The starting design is an 84-residue helical minibinder set against a response regulator receiver domain-containing protein from Chitinophagaceae. All structures and changes in binding described here are computed, not measured.

Target sequence: MEQPIKVLAIGRNEEIMTVLHRLLNAKEQRTGVTVTTDAEAVAACQQETFDIILFCAGVTPQEAAALTAKLRALQPRAVITRHFGGGSGLLENEIQNALAQRQ

Starting binder sequence: QSIFERFLRLARKNAEEIAPEFKADEETAELIFEFLVDPAVGFAKQIEKYEKKVGEELSEEELEKQFKEIISEEKKDLKEIIRR

In silico complex, binder last:
């Protein structure tokens, strides 16, 4: 695996998502795409493959459930999970747990 | 008391301690919640899964230490947003 881990983060608050974008891209072996709308999330999943998809602050459980149905069709191998908090405190643990589920 | 309730209480205490450093408005309150309270839910879920998988409970001291480290990181990230 010499390819970076690809993460899509889906949220609503632009300032929170800007922080997450920097944090996701701070590691050499990882790249992150951040979006703030369902349409952008779908478009991103049509353009590239992701290993992990994170639902972030501002996405309600109902919105996440509805969008997950669409995203699983586009990204059958991606692990879809939630990011808790706004920043870095749990992010790395959440990513490591998701990577463990890929296998 | 459940592990979720314990960490939610600690998270509220941290939010109350830091709230005076920031403007008292609705947008700031939402950011404080997302950075300082919501992680308690995430941490509790991670610990429940870990303890179930390994069949072993972490000590209260270790749990509190790890949670304080999580909150310290969240506080730094929050302050970067709000200082602008």
């Amino acid at each position: 695996m010499e390819q970076p881990i690809k993460v899509l983060a889906i949220g609503r608050n632009e300032e929170i998502m800007t922080v997450l974008h920097r944090l996701l891209n701070a590691k050499e072996q990882r790249t992150g795409v951040t979006v703030t709308t369902d349409a952008e999330a779908v478009a991103a999943c049509q353009q590239e493959t992701f290993d992990i998809i994170l639902f972030c602050a501002g996405v309600t459980p109902q919105e996440a459930a509805a969008l997950t149905a669409k995203l699983r069709a586009l990204q059958p191998r991606a692990v879809i999970t939630r990011h808790f908090g706004g920043g870095s405190g749990l992010l790395e643990n959440e990513i490591q747990n998701a990577l463990a589920q890929r296998q | 008391q459940s592990i979720f309730e314990r960490f939610l209480r600690l998270a509220r205490k941290n939010a109350e301690e830091i709230a005076p450093e920031f403007k008292a408005d609705e947008e700031t309150a939402e950011l404080i919640f997302e950075f300082l309270v919501d992680p308690a839910v995430g941490f509790a879920k991670q610990i429940e899964k870990y303890e179930k998988k390994v069949g072993e409970e972490l000590s209260e001291e270790e749990l509190e230490k790890q949670f304080k480290e999580i909150i310290s990181e969240e506080k730094k990230d929050l302050k970067e947003i709000i200082r602008r």

The binder's second and third helices meet a glycine-rich target loop running from F84 to L90. From helix 2, E34 and D38 hydrogen-bond to the loop's backbone, D38 also forms a salt bridge with target R82, and V41 and K45 rest against target F84. From helix 3, E74 hydrogen-bonds to the target backbone from G86 through G89, while D77 holds target S88. Binder L31, F35 and I81 gather around target I16. This design is the first baseline.

What does E30D do to the binder?

Predicted affinity is much lower. E30, in helix 2, has no steady target contact in the baseline, yet the variant cannot be placed reliably on the target. The contacts do not explain this, though aspartate's weaker preference for helices may contribute.

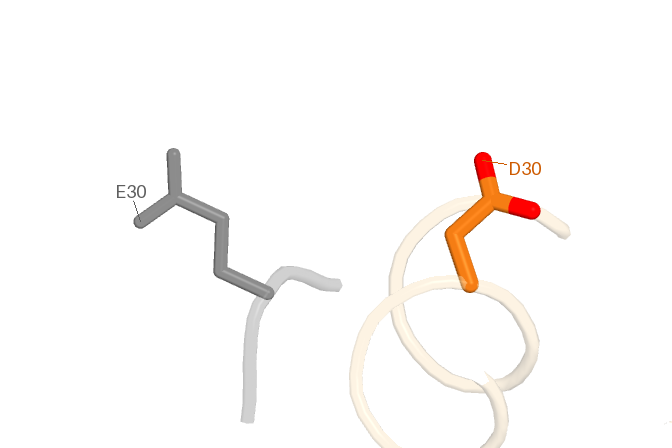
E30D is laid onto the baseline pose with the old side chain gray and the new one orange; target residues, blue in close-ups, are too distant to be drawn here. In every panel, a dashed line is a polar contact in that particular model; the text follows the consensus of the predictions, so the two can differ.

How does E34P/F35W/F43L fare?

It has far lower predicted affinity, and no dependable binding mode emerges. In the baseline, these helix 2 residues span the site: E34 touches target A57 and bonds backbone to backbone with G86, F35 covers target I16 and G86, and F43 meets target L90. Proline could distort that backbone pairing and tryptophan could crowd the loop, but the effects cannot be separated.

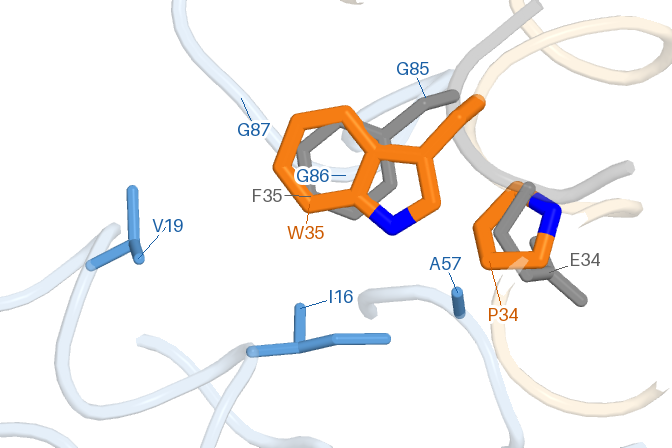
E34P and F35W are shown with target I16, V19, A57 and G85 through G87.

What happens with Q46M/I81V?

Predicted affinity is higher, and this variant becomes the baseline. In helix 2, Q46's hydrogen bond to target N93 gives way to a methionine lying against both L90 and N93. In helix 3, the smaller V81 keeps the contacts with target E15, I16 and V19, and binder E80 now reaches V19 too. A flexible nonpolar chain plausibly suits the target's leucine, although either edit could be responsible.

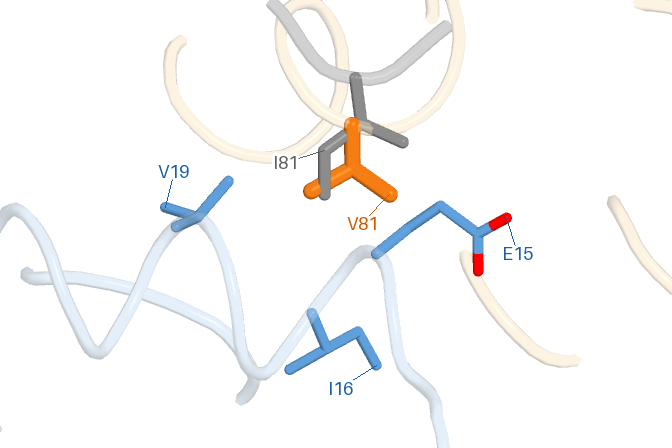
I81V is shown beside target E15, I16 and V19.

Where does F43Y/D77T lead?

The pair gives much lower predicted affinity. Y43 makes fuller contact with target L90 than F43 does. T77, in helix 3, touches target V19 and G87 but gives up the aspartate's hydrogen bonds to S88 and its backbone. Losing that polar grip is a likely cost, though the tyrosine may share the blame.

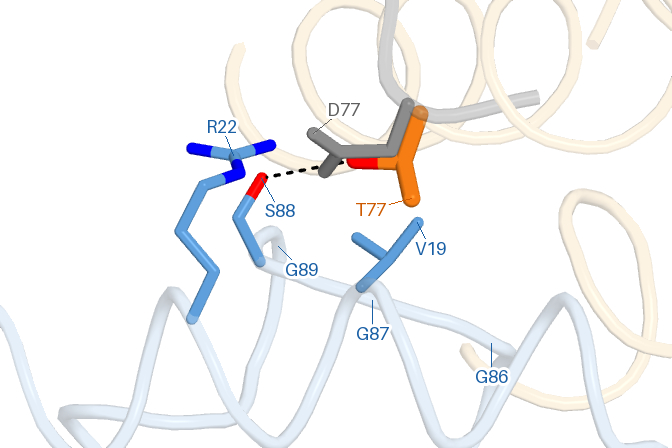
D77T is shown with target V19, R22 and G86 through G89.

What comes of E73Y/E74D in helix 3?

Predicted affinity falls far below the baseline's. Y73 only grazes target S88 and G89, where E73 had a hydrogen bond to S88. D74 still bonds to the backbone of target S88 and G89, but no longer to G86 or G87. Glycines leave their backbone open to a carboxylate, and aspartate may be too short to reach the whole stretch. New contacts from binder F35 to target G87 and binder D38 to target F84 do not make up the difference.

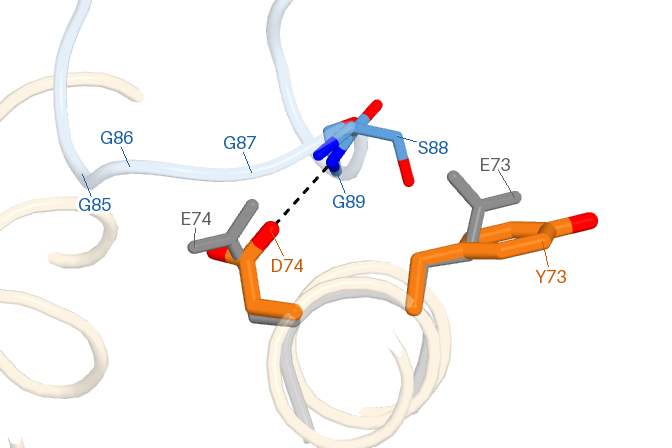
E73Y and E74D are shown along target G85 through G89.

And L31E/E74R?

This variant is much lower in predicted affinity, with no trustworthy placement on the target. In the baseline, L31 lies against target I16 and E74 grips the glycine-rich loop. One edit puts a charge beside a nonpolar side chain, and the other replaces a hydrogen-bond acceptor with a bulky, positive donor. Either could disrupt the fit.

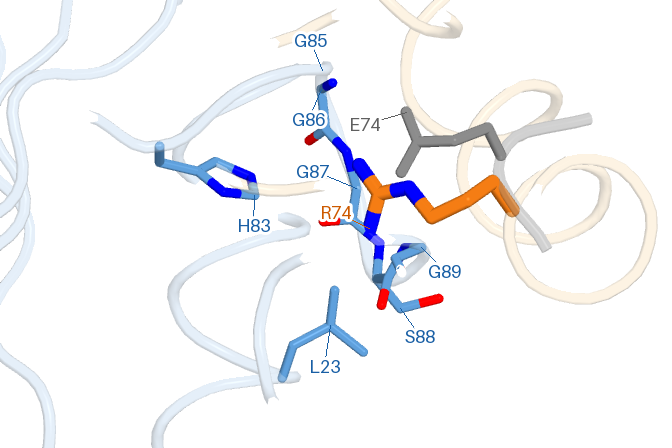
E74R is laid onto the baseline pose near target L23, H83 and G85 through G89.

How does the binder respond to D25N/V41E?

Its predicted affinity is higher, so both edits join the baseline. E41 in helix 2 keeps valine's contact with target F84 and adds a salt bridge to target R82, while binder D38 regains contact with F84. Binder position 25, in a loop, makes no steady contact before or after. The new charge pair is the likelier explanation, though it is not tested apart from D25N.

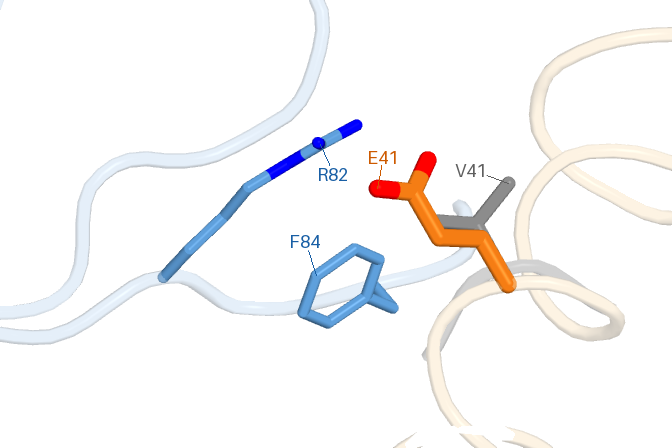
V41E is shown with target R82 and F84.

What is the effect of D38E/I70L/E74L?

Predicted affinity is far lower, and the variant's position on the target is uncertain. In the baseline, D38 engages target R82, F84 and G85, I70 rests on target G89 and L90, and E74 bonds to the loop backbone. A leucine side chain at 74 cannot make those hydrogen bonds, which makes it the leading suspect among the three edits.

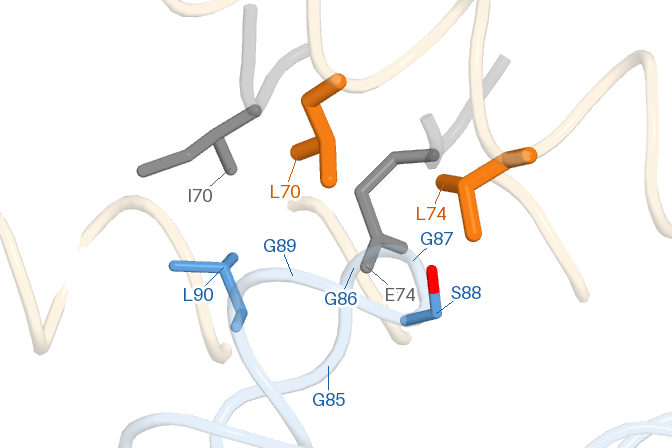
I70L and E74L are shown against target G85 through L90.

What about E27R/E73A/R84Q?

Together they give higher predicted affinity and are carried forward. Neither E27 in helix 2 nor R84 at the binder's tail had a steady contact. Now R27 forms a salt bridge with target E15, and Q84 bonds to that residue's backbone and touches target T18. A73 only brushes target S88 and G89, where E73 had rested on G89, and binder F43 eases away from target L90. The benefit may come from engaging E15, but no edit is isolated.

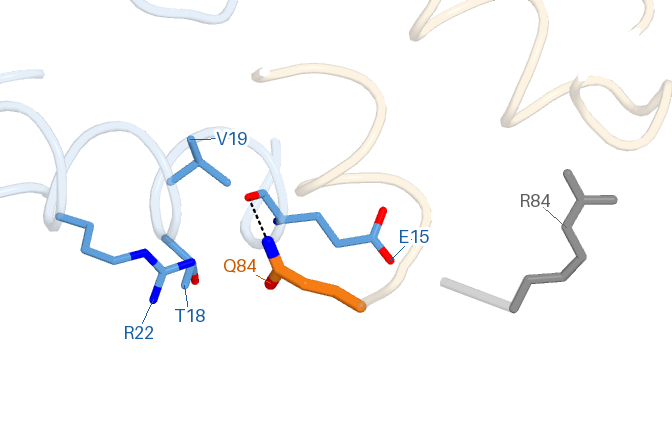
R84Q is shown with target E15, T18, V19 and R22, with the old binder laid onto the new pose.

How does L31F/F43I compare?

Predicted affinity is about the same, and the baseline stays. F31 extends leucine's contact with target I16 to N13 and E15, and I43 meets target L90 more fully than F43 does. Meanwhile binder M46 loses target L90 and binder E80 loses target V19, so the gains and losses may cancel.

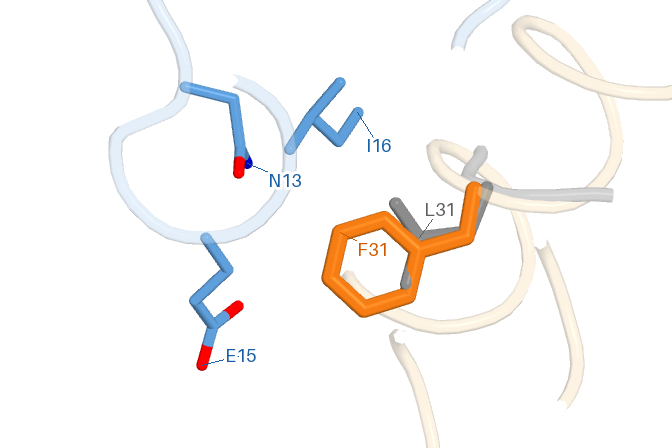
L31F is shown beside target N13, E15 and I16.

What does E41K do?

It leaves predicted affinity much lower, and the complex can no longer be modelled with confidence. E41 pairs with target R82 and leans on F84. Lysine would face that arginine with a like charge, so a lost salt bridge and added repulsion are a reasonable explanation.

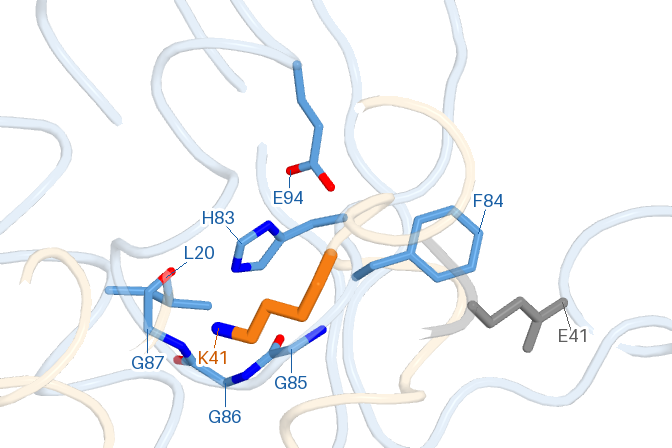
E41K is laid onto the baseline pose with target L20, H83 through G87, and E94.

What happens with D38P in helix 2?

Predicted affinity is higher, and the proline enters the baseline. D38 had a salt bridge to target R82, a contact with F84 and a hydrogen bond to the G85 backbone, whereas P38 just skims F84 and G85. Elsewhere, binder R27 settles against target E15 and binder E30 gains a hydrogen bond to target N13, while binder E80 loses target V19 and binder Q84 loses its bond to E15. The local contacts do not explain the improvement. Perhaps E41 already satisfies the arginine, and proline adjusts the helix favorably.

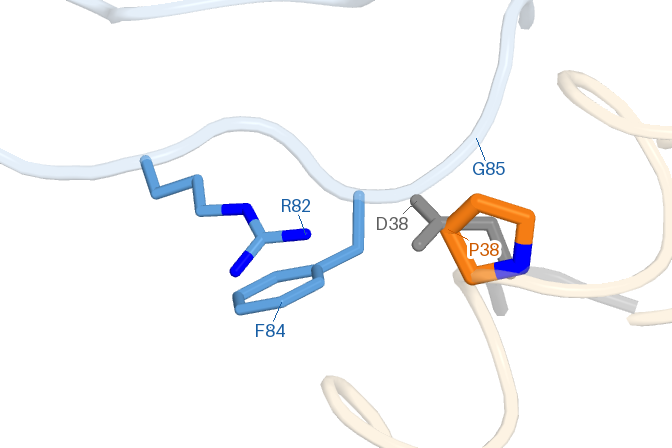
D38P is shown with target R82, F84 and G85.

How does F7L/F35M turn out?

Its predicted affinity is far lower, with no reliable bound arrangement. Baseline F35 lies across target I16, G86 and G87, while F7 in helix 1 has no steady target contact. Methionine may cover the loop less well than a flat ring, or F7L may unsettle the binder's own fold.

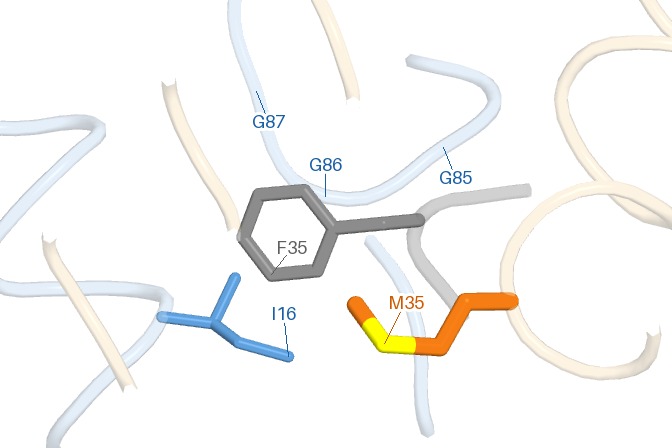
F35M is shown with target I16 and G85 through G87.

What results from L31I/E41K?

Predicted affinity is much lower, and the binder finds no convincing position. Isoleucine changes the shape of the side chain facing target I16, while lysine removes the salt bridge to target R82. E41K alone was similarly damaging on an earlier baseline, so it could account for this result without any cost from L31I.

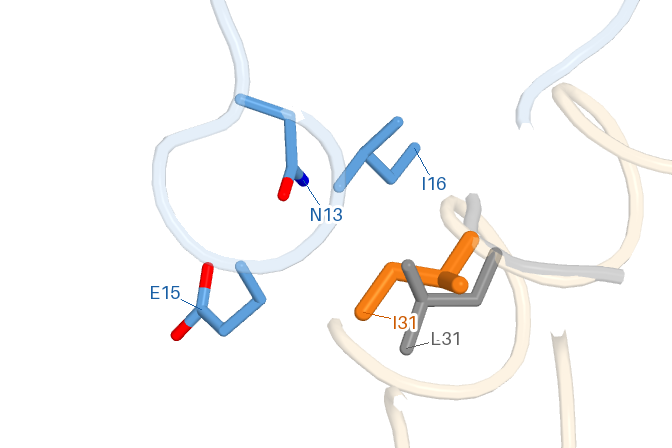
L31I is shown near target N13, E15 and I16.

And F35M/P39L?

Here predicted affinity is lower. M35 keeps target I16 and G86 but loses G87, and L39 in helix 2 meets target L90 instead of resting on G85 as proline does. Binder E30 and E34 lose their hydrogen bonds to target N13 and G86, and binder E74 sits less closely on target G89. Binder E80, V81 and Q84 gain contacts with target V19, I16 and E15, respectively, apparently too little to compensate.

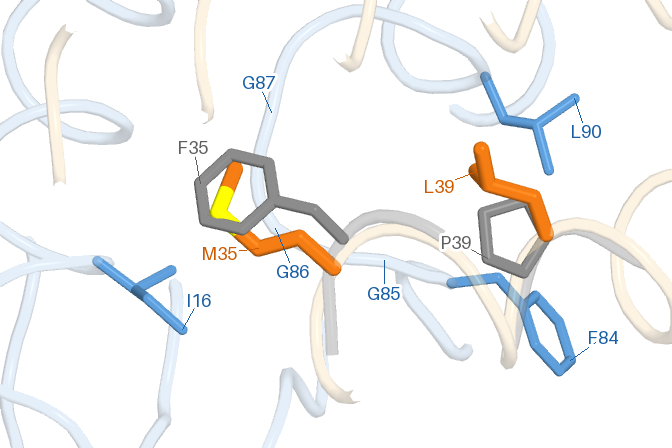
F35M and P39L are shown with target I16, F84 through G87, and L90.

What does P39L do by itself?

It gives much lower predicted affinity. L39 again trades target G85 for L90, while binder R27, E30 and E34 lose contacts with target E15, N13 and I16, respectively. Proline may set a helix shape that keeps those residues in place. Since the variant that includes F35M suffers less, methionine is not harmful in every setting, which casts some suspicion on F7L in the earlier pair.

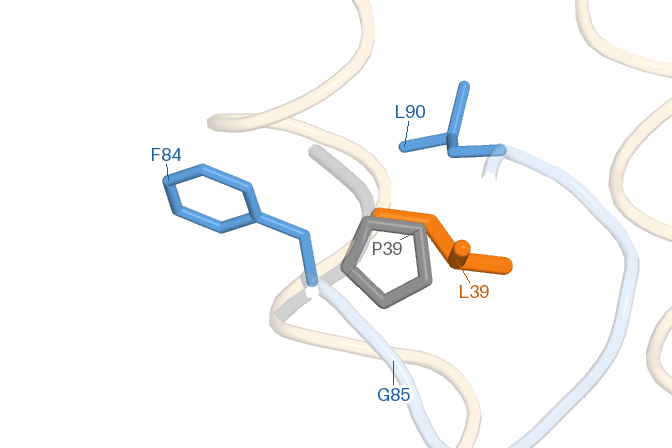
P39L is shown with target F84, G85 and L90.

The best design overall carries D25N/E27R/D38P/V41E/Q46M/E73A/I81V/R84Q. Its predicted affinity is much higher than the starting design's, and its interface is modelled with confidence.

Final binder sequence: QSIFERFLRLARKNAEEIAPEFKANERTAELIFEFLVPPAEGFAKMIEKYEKKVGEELSEEELEKQFKEIISAEKKDLKEVIRQ

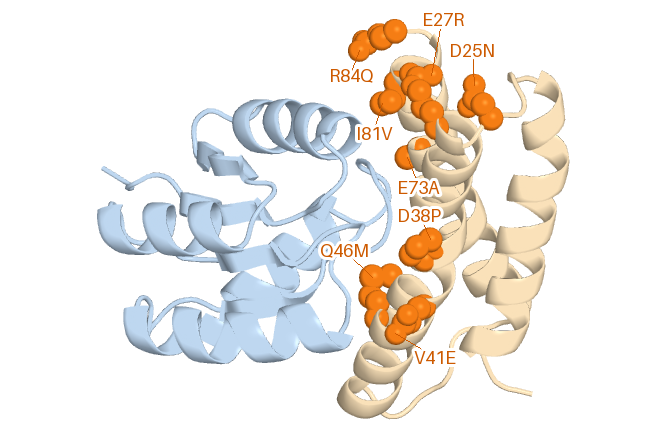
The whole final complex is shown with the target pale blue, the binder pale orange and the side chains that differ from the start as orange spheres.

What does this target want from a binder?

The predictions favor carboxylates along the target's glycine-rich loop, with binder E74 reaching the backbone from G86 through G89 and binder D77 holding S88, although neither was edited alone. They also favor complementary charges on either side: binder E41 for target R82 and binder R27 for target E15. Nonpolar binder side chains complete the fit, with L31 and F35 on target I16, M46 and I70 on target L90, and V81 on target V19. Proline is favored at binder positions 38 and 39, beside target G85, and glutamate over aspartate at 30, near target N13.

The predictions argue against lysine at binder position 41, leucine at 39, and variants that shorten or remove the acid at 74 or remove it at 77. Extra nonpolar contact appears to be a poor trade for the hydrogen bonds those two acids make to the loop.